Researcher: The target is an anti-sigma factor antagonist from Rubrobacteraceae, possibly a single domain of it: MDLHTAPKFQGAVERAAENESVGAVVVDLEEVAFMDSTALSSLMRSKDTLDQRGISLRLAAPSRAVERIFSVTGFQDYFDIFPSREAAIPA

The starting binder is a nanobody: QVQLVESGGGLVQAGGSLRLSCAASGSISSRNTWGWYRQAPGKQRELVAAIGSNGSTVYADSVKGRFTISRDNAKNTVYLQMNSLKPGDTAVYYCNLYQRRGPSYANYWGQGTQVTVSS

This is the structural model for those sequences.
Amino acid sequence: MDLHTAPKFQGAVERAAENESVGAVVVDLEEVAFMDSTALSSLMRSKDTLDQRGISLRLAAPSRAVERIFSVTGFQDYFDIFPSREAAIPA
Amino acid sequence: QVQLVESGGGLVQAGGSLRLSCAASGSISSRNTWGWYRQAPGKQRELVAAIGSNGSTVYADSVKGRFTISRDNAKNTVYLQMNSLKPGDTAVYYCNLYQRRGPSYANYWGQGTQVTVSS
């Protein structure tokens, strides 16, 4: 993760940890312009940690650039991705 | 049902190398992600490496440049080549297979294989 995107990604993760809803943690990616392998590995580790607690990790509102990263890497099948924060919140 | 069997762990001196293997039995979907995780005594399980269905890889910062994950789809097997091993790499290593079939998913774990790196 480069210096220009690391604070935005870390901020999104921190906000998600503070705002756990019933059975889910929603990471809002709206302000995240780019994701590298460090960010991807962090999300995979977080997903595993939450899975052990029975809590789903949900990713919301990825930019076009971030969506492309998920698509070309094939990791969109690993994560639960939603078009907006509102769509990611459990009913 | 899928079962995962790890092999290749053991005792090795610092600076040495090991190659872990994990073979899946049963039917696996083309939409899958393999992973290697490790857990040292008293610590949380951590991601070491993952490889997606198209071969893209992700590594923990602590192992980049030393470890290489690879997959052989014909054998339903994932590998972890571990070079330049350090005592801090000592842990039980678990293989993981996460797969989707339509709207459903399944997450499988192996039993683990011990890796011990002596100084």

Where does it sit?

Modeller: On a mostly helical surface, spanning the target's Ser37 to Gln52 and Val72 to Asp80. Target Met44, Phe75 and Tyr78 offer hydrophobic contact, while Asp48, Asp77 and Asp80 pair with binder arginines. Numbering is sequential along each chain, without an antibody scheme. Every structure and binding outcome here is computed, not measured.

Researcher: What does Asn54Arg+Tyr59Ala do in CDR2?

Modeller: Predicted binding is stronger, and this variant becomes the baseline. Asn54 hydrogen-bonds to the target backbone at Val72 and Thr73, whereas the longer arginine lies along Val72, Thr73 and Gly74. Tyr59 only grazes target Ser41, and alanine makes no steady contact. Either edit could be responsible.

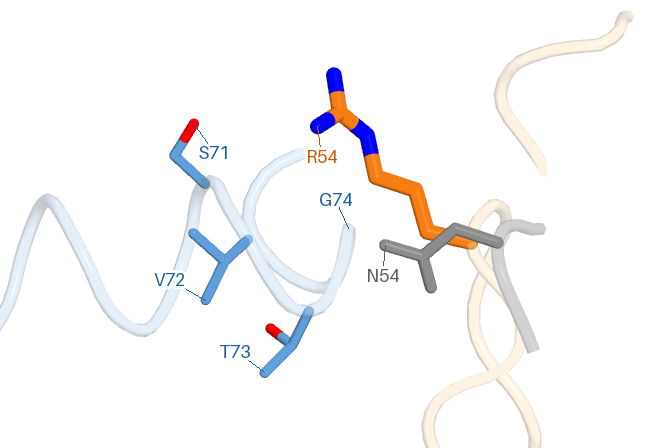
Asn54Arg beside target Val72, Thr73 and Gly74, with the old side chain gray, the new one orange and target residues blue. Only one of the repeated predictions is pictured each time, with dashes for its possible hydrogen bonds; a bond that most other predictions lack is treated as absent in the text.

Researcher: And Thr33Ser+Ser56Tyr?

Modeller: Predicted affinity is lower, so the baseline stays. In CDR1, serine gives up threonine's contact with target Phe75 but hydrogen-bonds to the Gly74 backbone. Tyr56 reaches Phe75, while binder Arg100 loses its hold on target Asp77. The new contacts apparently do not offset the losses.

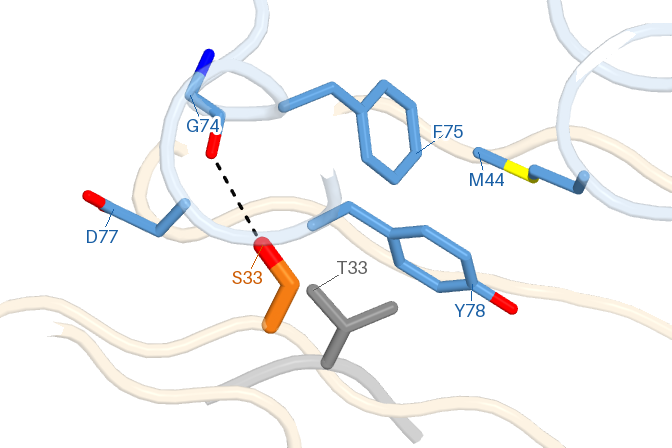
Thr33Ser near target Gly74, Phe75 and Tyr78.

Researcher: What about Gly52Ala+Ser56Ala in CDR2?

Modeller: The pair is expected to help, and both edits join the baseline. Gly52 hardly reaches the target, but alanine's methyl rests against its Gly74 and Phe75. Ala56 keeps the contact with target Thr73. Binder Ser53 also gains hydrogen bonds to target Asp77 and the Gly74 backbone, suggesting a better-seated loop.

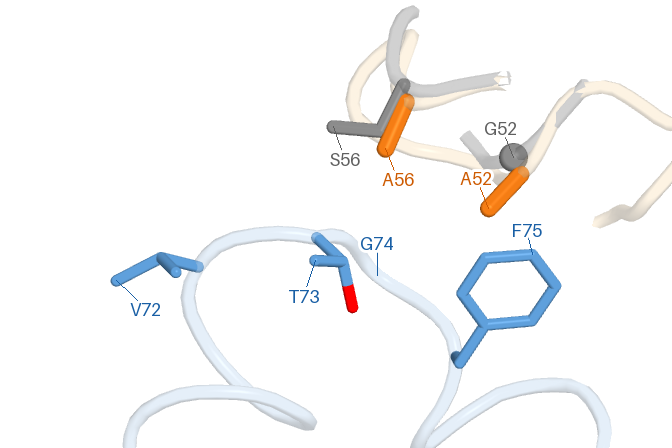
Gly52Ala and Ser56Ala beside target Thr73, Gly74 and Phe75.

Researcher: How does Arg54Glu+Arg100Leu compare?

Modeller: It is inferior by the score. Glu54 touches only Thr73 on the target. In CDR3, Leu100 still meets target Asp77 but loses the Asp80 salt bridge and the backbone hydrogen bonds to Asp77 and Phe79. Removing two positive charges and adding a negative one may suit this acidic edge poorly.

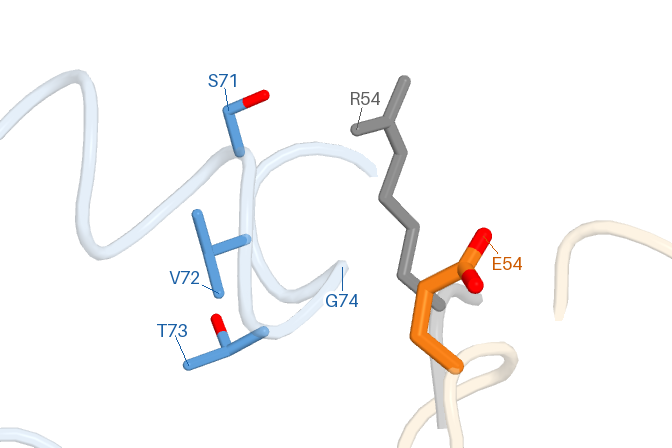
Arg54Glu near target Val72, Thr73 and Gly74.

Researcher: And Tyr98Leu+Arg100Phe, both in CDR3?

Modeller: Predicted binding is much weaker. Tyr98 lies against target Lys47 and Tyr78, and leucine retains only Tyr78. Phe100 finds no stable contact in place of arginine's polar network. Weakening both CDR3 contact points together probably explains the large drop.

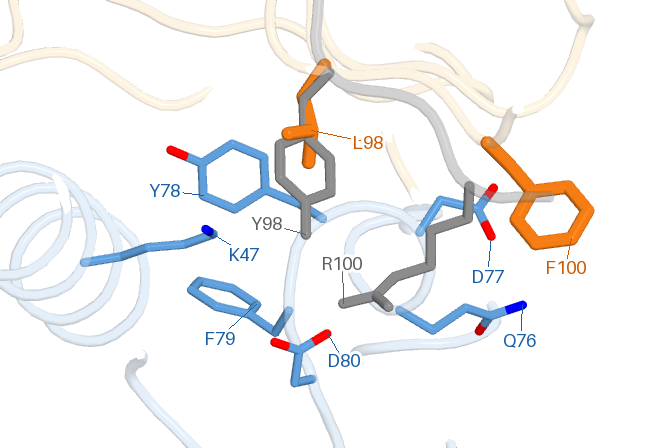
Tyr98Leu and Arg100Phe near target Lys47, Asp77, Tyr78 and Asp80.

Researcher: What happens with Arg54Asn+Val58His?

Modeller: This is expected to hurt badly. Asn54 swaps arginine's broad contact for a hydrogen bond to the target's Val72 backbone. In CDR2, His58 keeps valine's contacts, adds target Leu40 and hydrogen-bonds to Ser41. A polar ring may fit poorly beside target Phe75, but the contacts do not explain so large a loss.

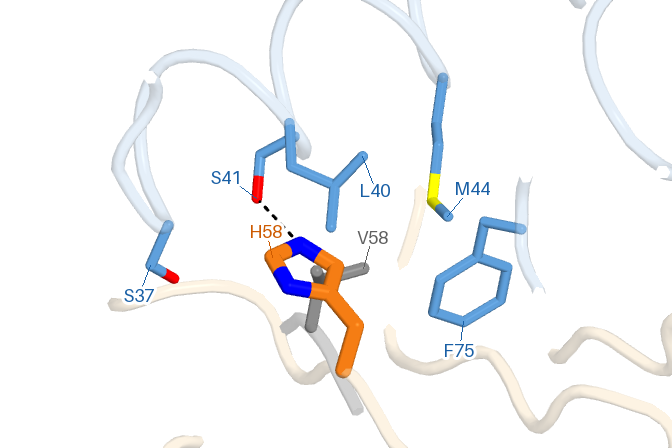
Val58His among target Ser37, Leu40, Ser41 and Phe75.

Researcher: What of Ala52Phe+Ala56Gln?

Modeller: Predicted affinity falls. Phe52 leaves target Gly74 and reaches Met44 and Tyr78, while Gln56 adds Phe75. Binder Val58 loses target Ser37 and Phe75, so the added bulk may displace neighbouring contacts.

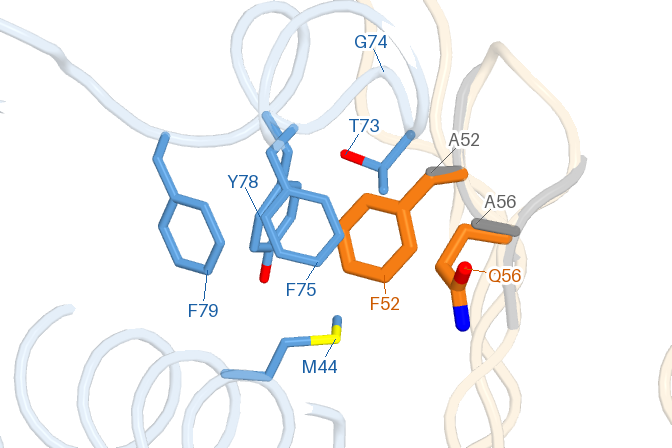
Ala52Phe and Ala56Gln near target Met44, Thr73, Phe75 and Tyr78.

Researcher: And Ala52Leu+Tyr98Ile?

Modeller: The score puts it below the baseline. Leu52 adds target Tyr78, but Ile98 no longer reaches Lys47, and binder Arg54 loses its backbone hydrogen bond to target Thr73. Crowding at 52 or the missing ring at 98 could be the cause.

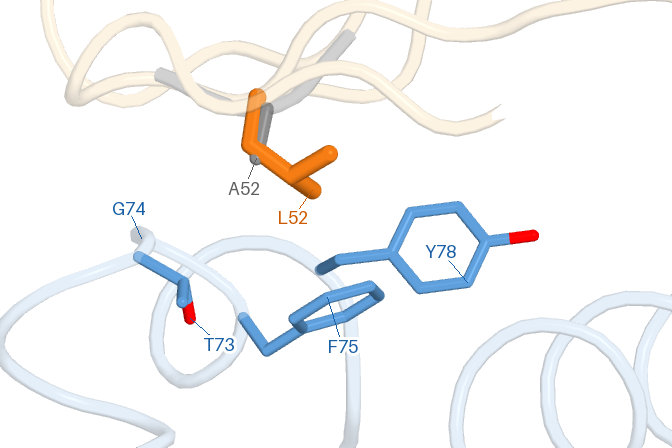
Ala52Leu against target Gly74, Phe75 and Tyr78.

Researcher: What does Asn32Thr+Arg54Gly give?

Modeller: Predicted binding is about the same, and the baseline stands. Neither residue at CDR1 position 32 steadily touches the target. Gly54 loses arginine's packing but preserves the backbone hydrogen bond to target Thr73, which suggests that the arginine side chain is dispensable.

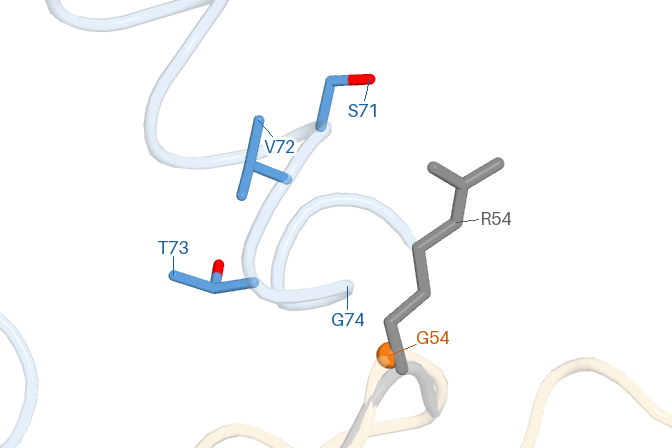
Arg54Gly beside target Val72, Thr73 and Gly74.

Researcher: How about Arg54Lys+Tyr98Arg?

Modeller: That is expected to hurt. Lys54 hydrogen-bonds to the target's Ser71 backbone and loses the bond to Thr73. Arg98 gains a salt bridge with target Asp80 but brings positive charge close to Lys47. Repulsion may contribute, as may binder Arg100 losing its hydrogen bond to target Asp77.

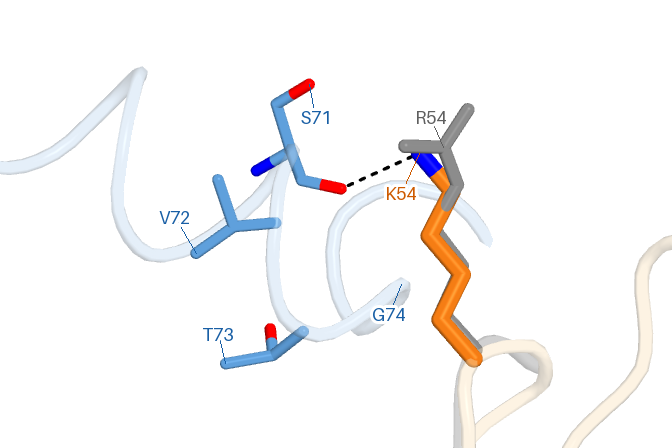
Arg54Lys near target Ser71, Thr73 and Gly74.

Researcher: And Ala52Gly+Arg54Gly?

Modeller: Predicted binding weakens. Gly54 again keeps its backbone bond, but Gly52 only brushes target Phe75, and binder Ser53 loses its bonds to target Gly74 and Asp77. Since Gly54 is tolerated alongside Asn32Thr, the missing methyl at 52 is the likelier cause.

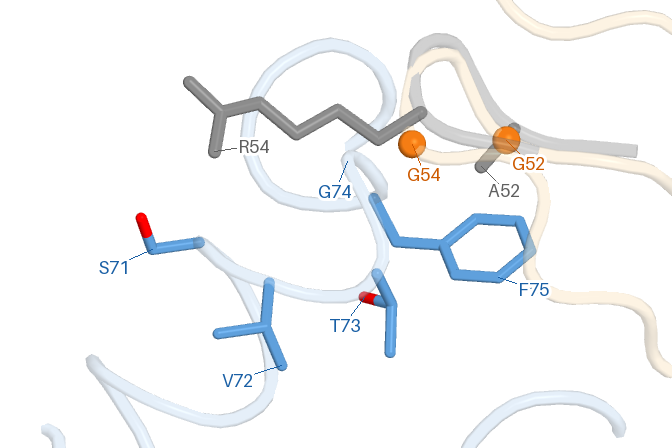
Arg54Gly and Ala52Gly beside target Thr73, Gly74 and Phe75.

Researcher: What about Ala50Tyr+Ala52Phe in CDR2?

Modeller: Predicted affinity is lower. Both rings touch target Met44 and Tyr78, extending the alanines' reach. As in the other Phe52 variant, however, binder Val58 loses target Ser37 and Phe75. This hydrophobic patch seems to have little spare room.

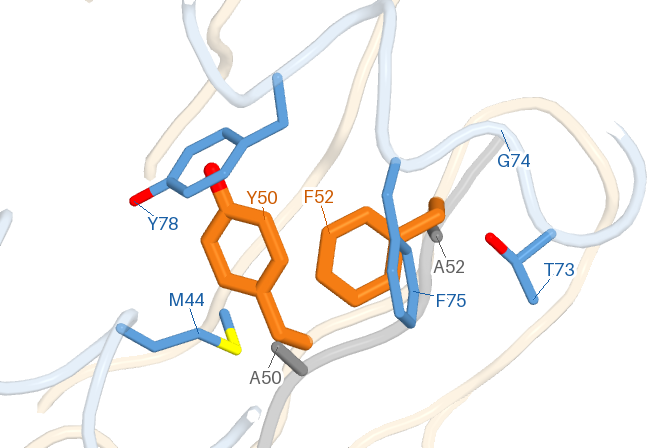
Ala52Phe and Ala50Tyr near target Met44, Phe75 and Tyr78.

Researcher: How does Ser53Pro+Tyr98Asp fare?

Modeller: It is inferior by the score. Asp98 forms a salt bridge with target Lys47, but replaces a broad ring with a charge beside Tyr78. Proline cannot donate serine's hydrogen bonds to target Gly74 and Asp77. It may also reshape CDR2, since Ala52 and Arg54 lose contacts too.

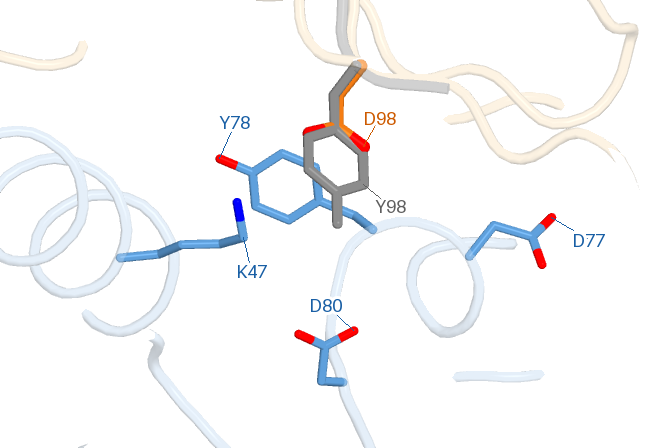
Tyr98Asp near target Lys47 and Tyr78.

Researcher: And Thr33Asp+Tyr98Lys?

Modeller: Predicted binding is far weaker, and the complex cannot be placed with confidence, so there are no new contacts to interpret. Both original residues touch target Tyr78. Burying charges there could be costly, and lysine might also repel target Lys47.

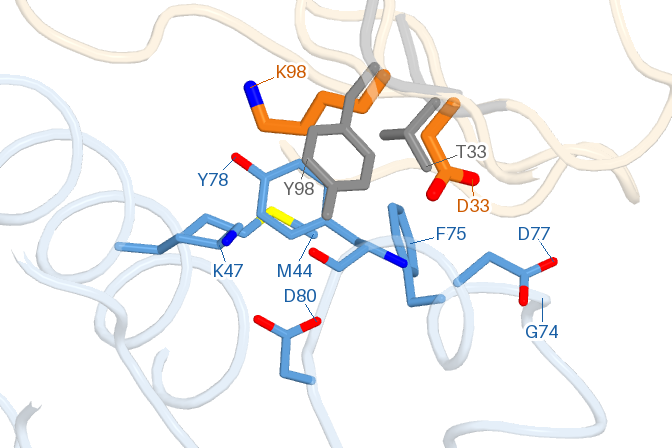
Thr33Asp and Tyr98Lys in an uncertain pose, with target Lys47, Asp77 and Tyr78.

Researcher: What comes of Thr33Met+Arg54Tyr?

Modeller: The pair is expected to hurt. Met33 extends beyond target Tyr78 to Met44 and Phe75, but Tyr54 merely skims Ser71 to Gly74 and loses the backbone bond. Binder Ser53's hydrogen bonds also disappear, suggesting that CDR2 sits less snugly.

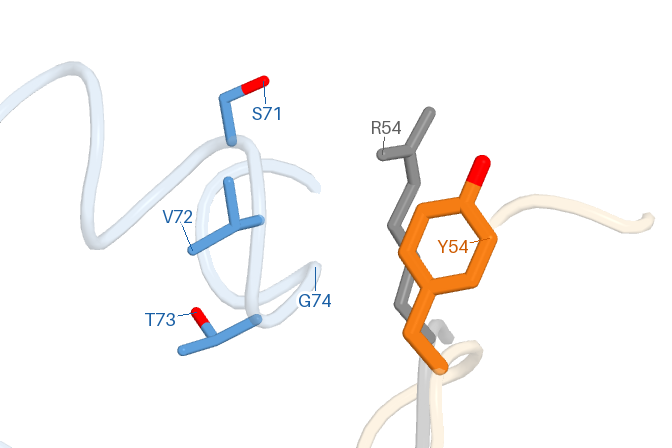
Arg54Tyr beside target Ser71 to Gly74.

Researcher: And Ala56Leu+Tyr98Phe?

Modeller: Predicted affinity drops. Leu56 adds target Phe75 to its Thr73 contact, and Phe98 keeps Lys47 and Tyr78. The contacts do not explain the decline, though extra bulk or the missing hydroxyl might.

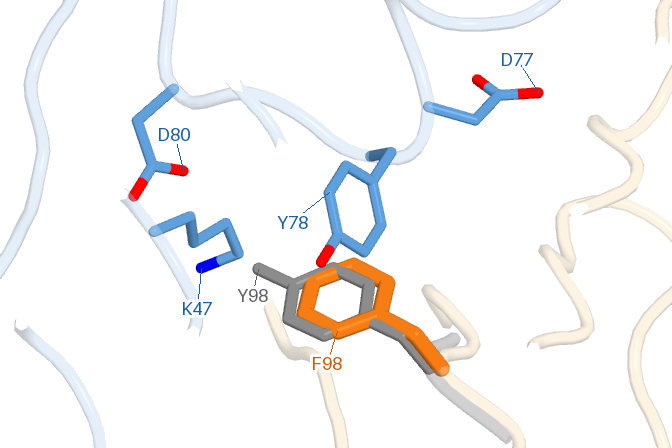
Tyr98Phe against target Lys47 and Tyr78.

Researcher: What does Ala52Ser+Arg100Ile do?

Modeller: The score is essentially level, so the baseline is kept. Ser52 preserves alanine's packing and adds a hydrogen bond to the target's Thr73 backbone. Ile100 touches target Asp77 but loses arginine's salt bridge and hydrogen bonds. Either those are not essential or gains elsewhere compensate.

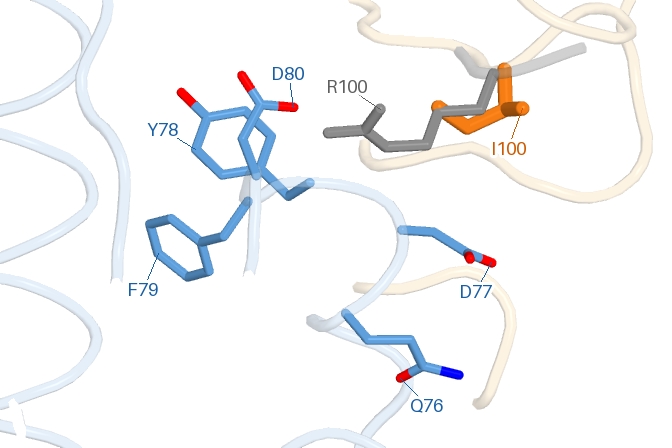
Arg100Ile near target Asp77, Phe79 and Asp80.

Researcher: And Thr33Ser+Tyr98Phe?

Modeller: Predicted binding is much weaker. Phe98 retains tyrosine's packing, but Ser33 scarcely reaches target Tyr78, and binder Ser53 loses target Gly74 and Asp77. Threonine's methyl may help seat the loops, although each edit appears only with a partner, so their effects cannot be separated.

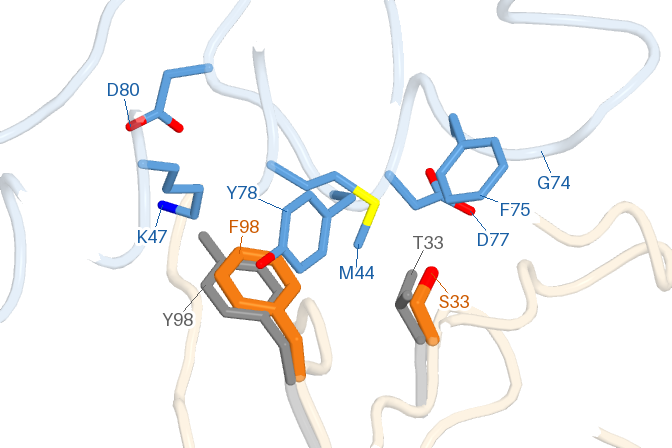
Tyr98Phe and Thr33Ser near target Lys47, Asp77 and Tyr78.

Researcher: Which design is best overall?

Modeller: The baseline carrying Gly52Ala+Asn54Arg+Ser56Ala+Tyr59Ala, which has a confidently modelled interface and stronger predicted binding than the start: QVQLVESGGGLVQAGGSLRLSCAASGSISSRNTWGWYRQAPGKQRELVAAIASRGATVAADSVKGRFTISRDNAKNTVYLQMNSLKPGDTAVYYCNLYQRRGPSYANYWGQGTQVTVSS

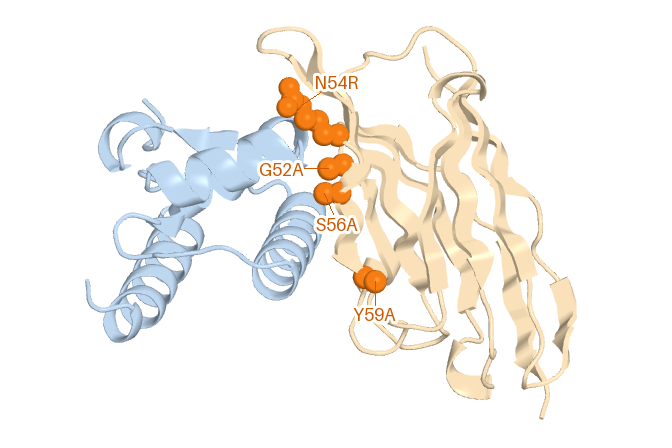
The whole final complex, with the target pale blue, the binder pale orange and side chains that differ from the start as orange spheres.

Researcher: What does this target want from a binder?

Modeller: The predictions favor a compact CDR2 against the target's Thr73 to Phe75, though paired edits leave individual contributions uncertain. That means alanine or serine at binder position 52, alanines at 50 and 56, and Val58, with Ser53 hydrogen-bonding to target Gly74 and Asp77. At 54, arginine and glycine both serve, and both keep the backbone bond to target Thr73.

Around target Tyr78, they favor binder Thr33 and Tyr98, since every variant replacing either scores lower. Binder Arg31, framework Arg45 and Arg100 complement target Asp77, Asp48 and Asp80 respectively, although the first two are never varied and isoleucine is tolerated at 100 alongside Ser52.

They argue against bulk at binder positions 50, 52, 56 and 58, glycine at 52, proline at 53, and charges at 33 or 98. Extra contacts alone do not raise predicted affinity here, and small side chains that preserve their neighbours' fit appear to suit CDR2 best.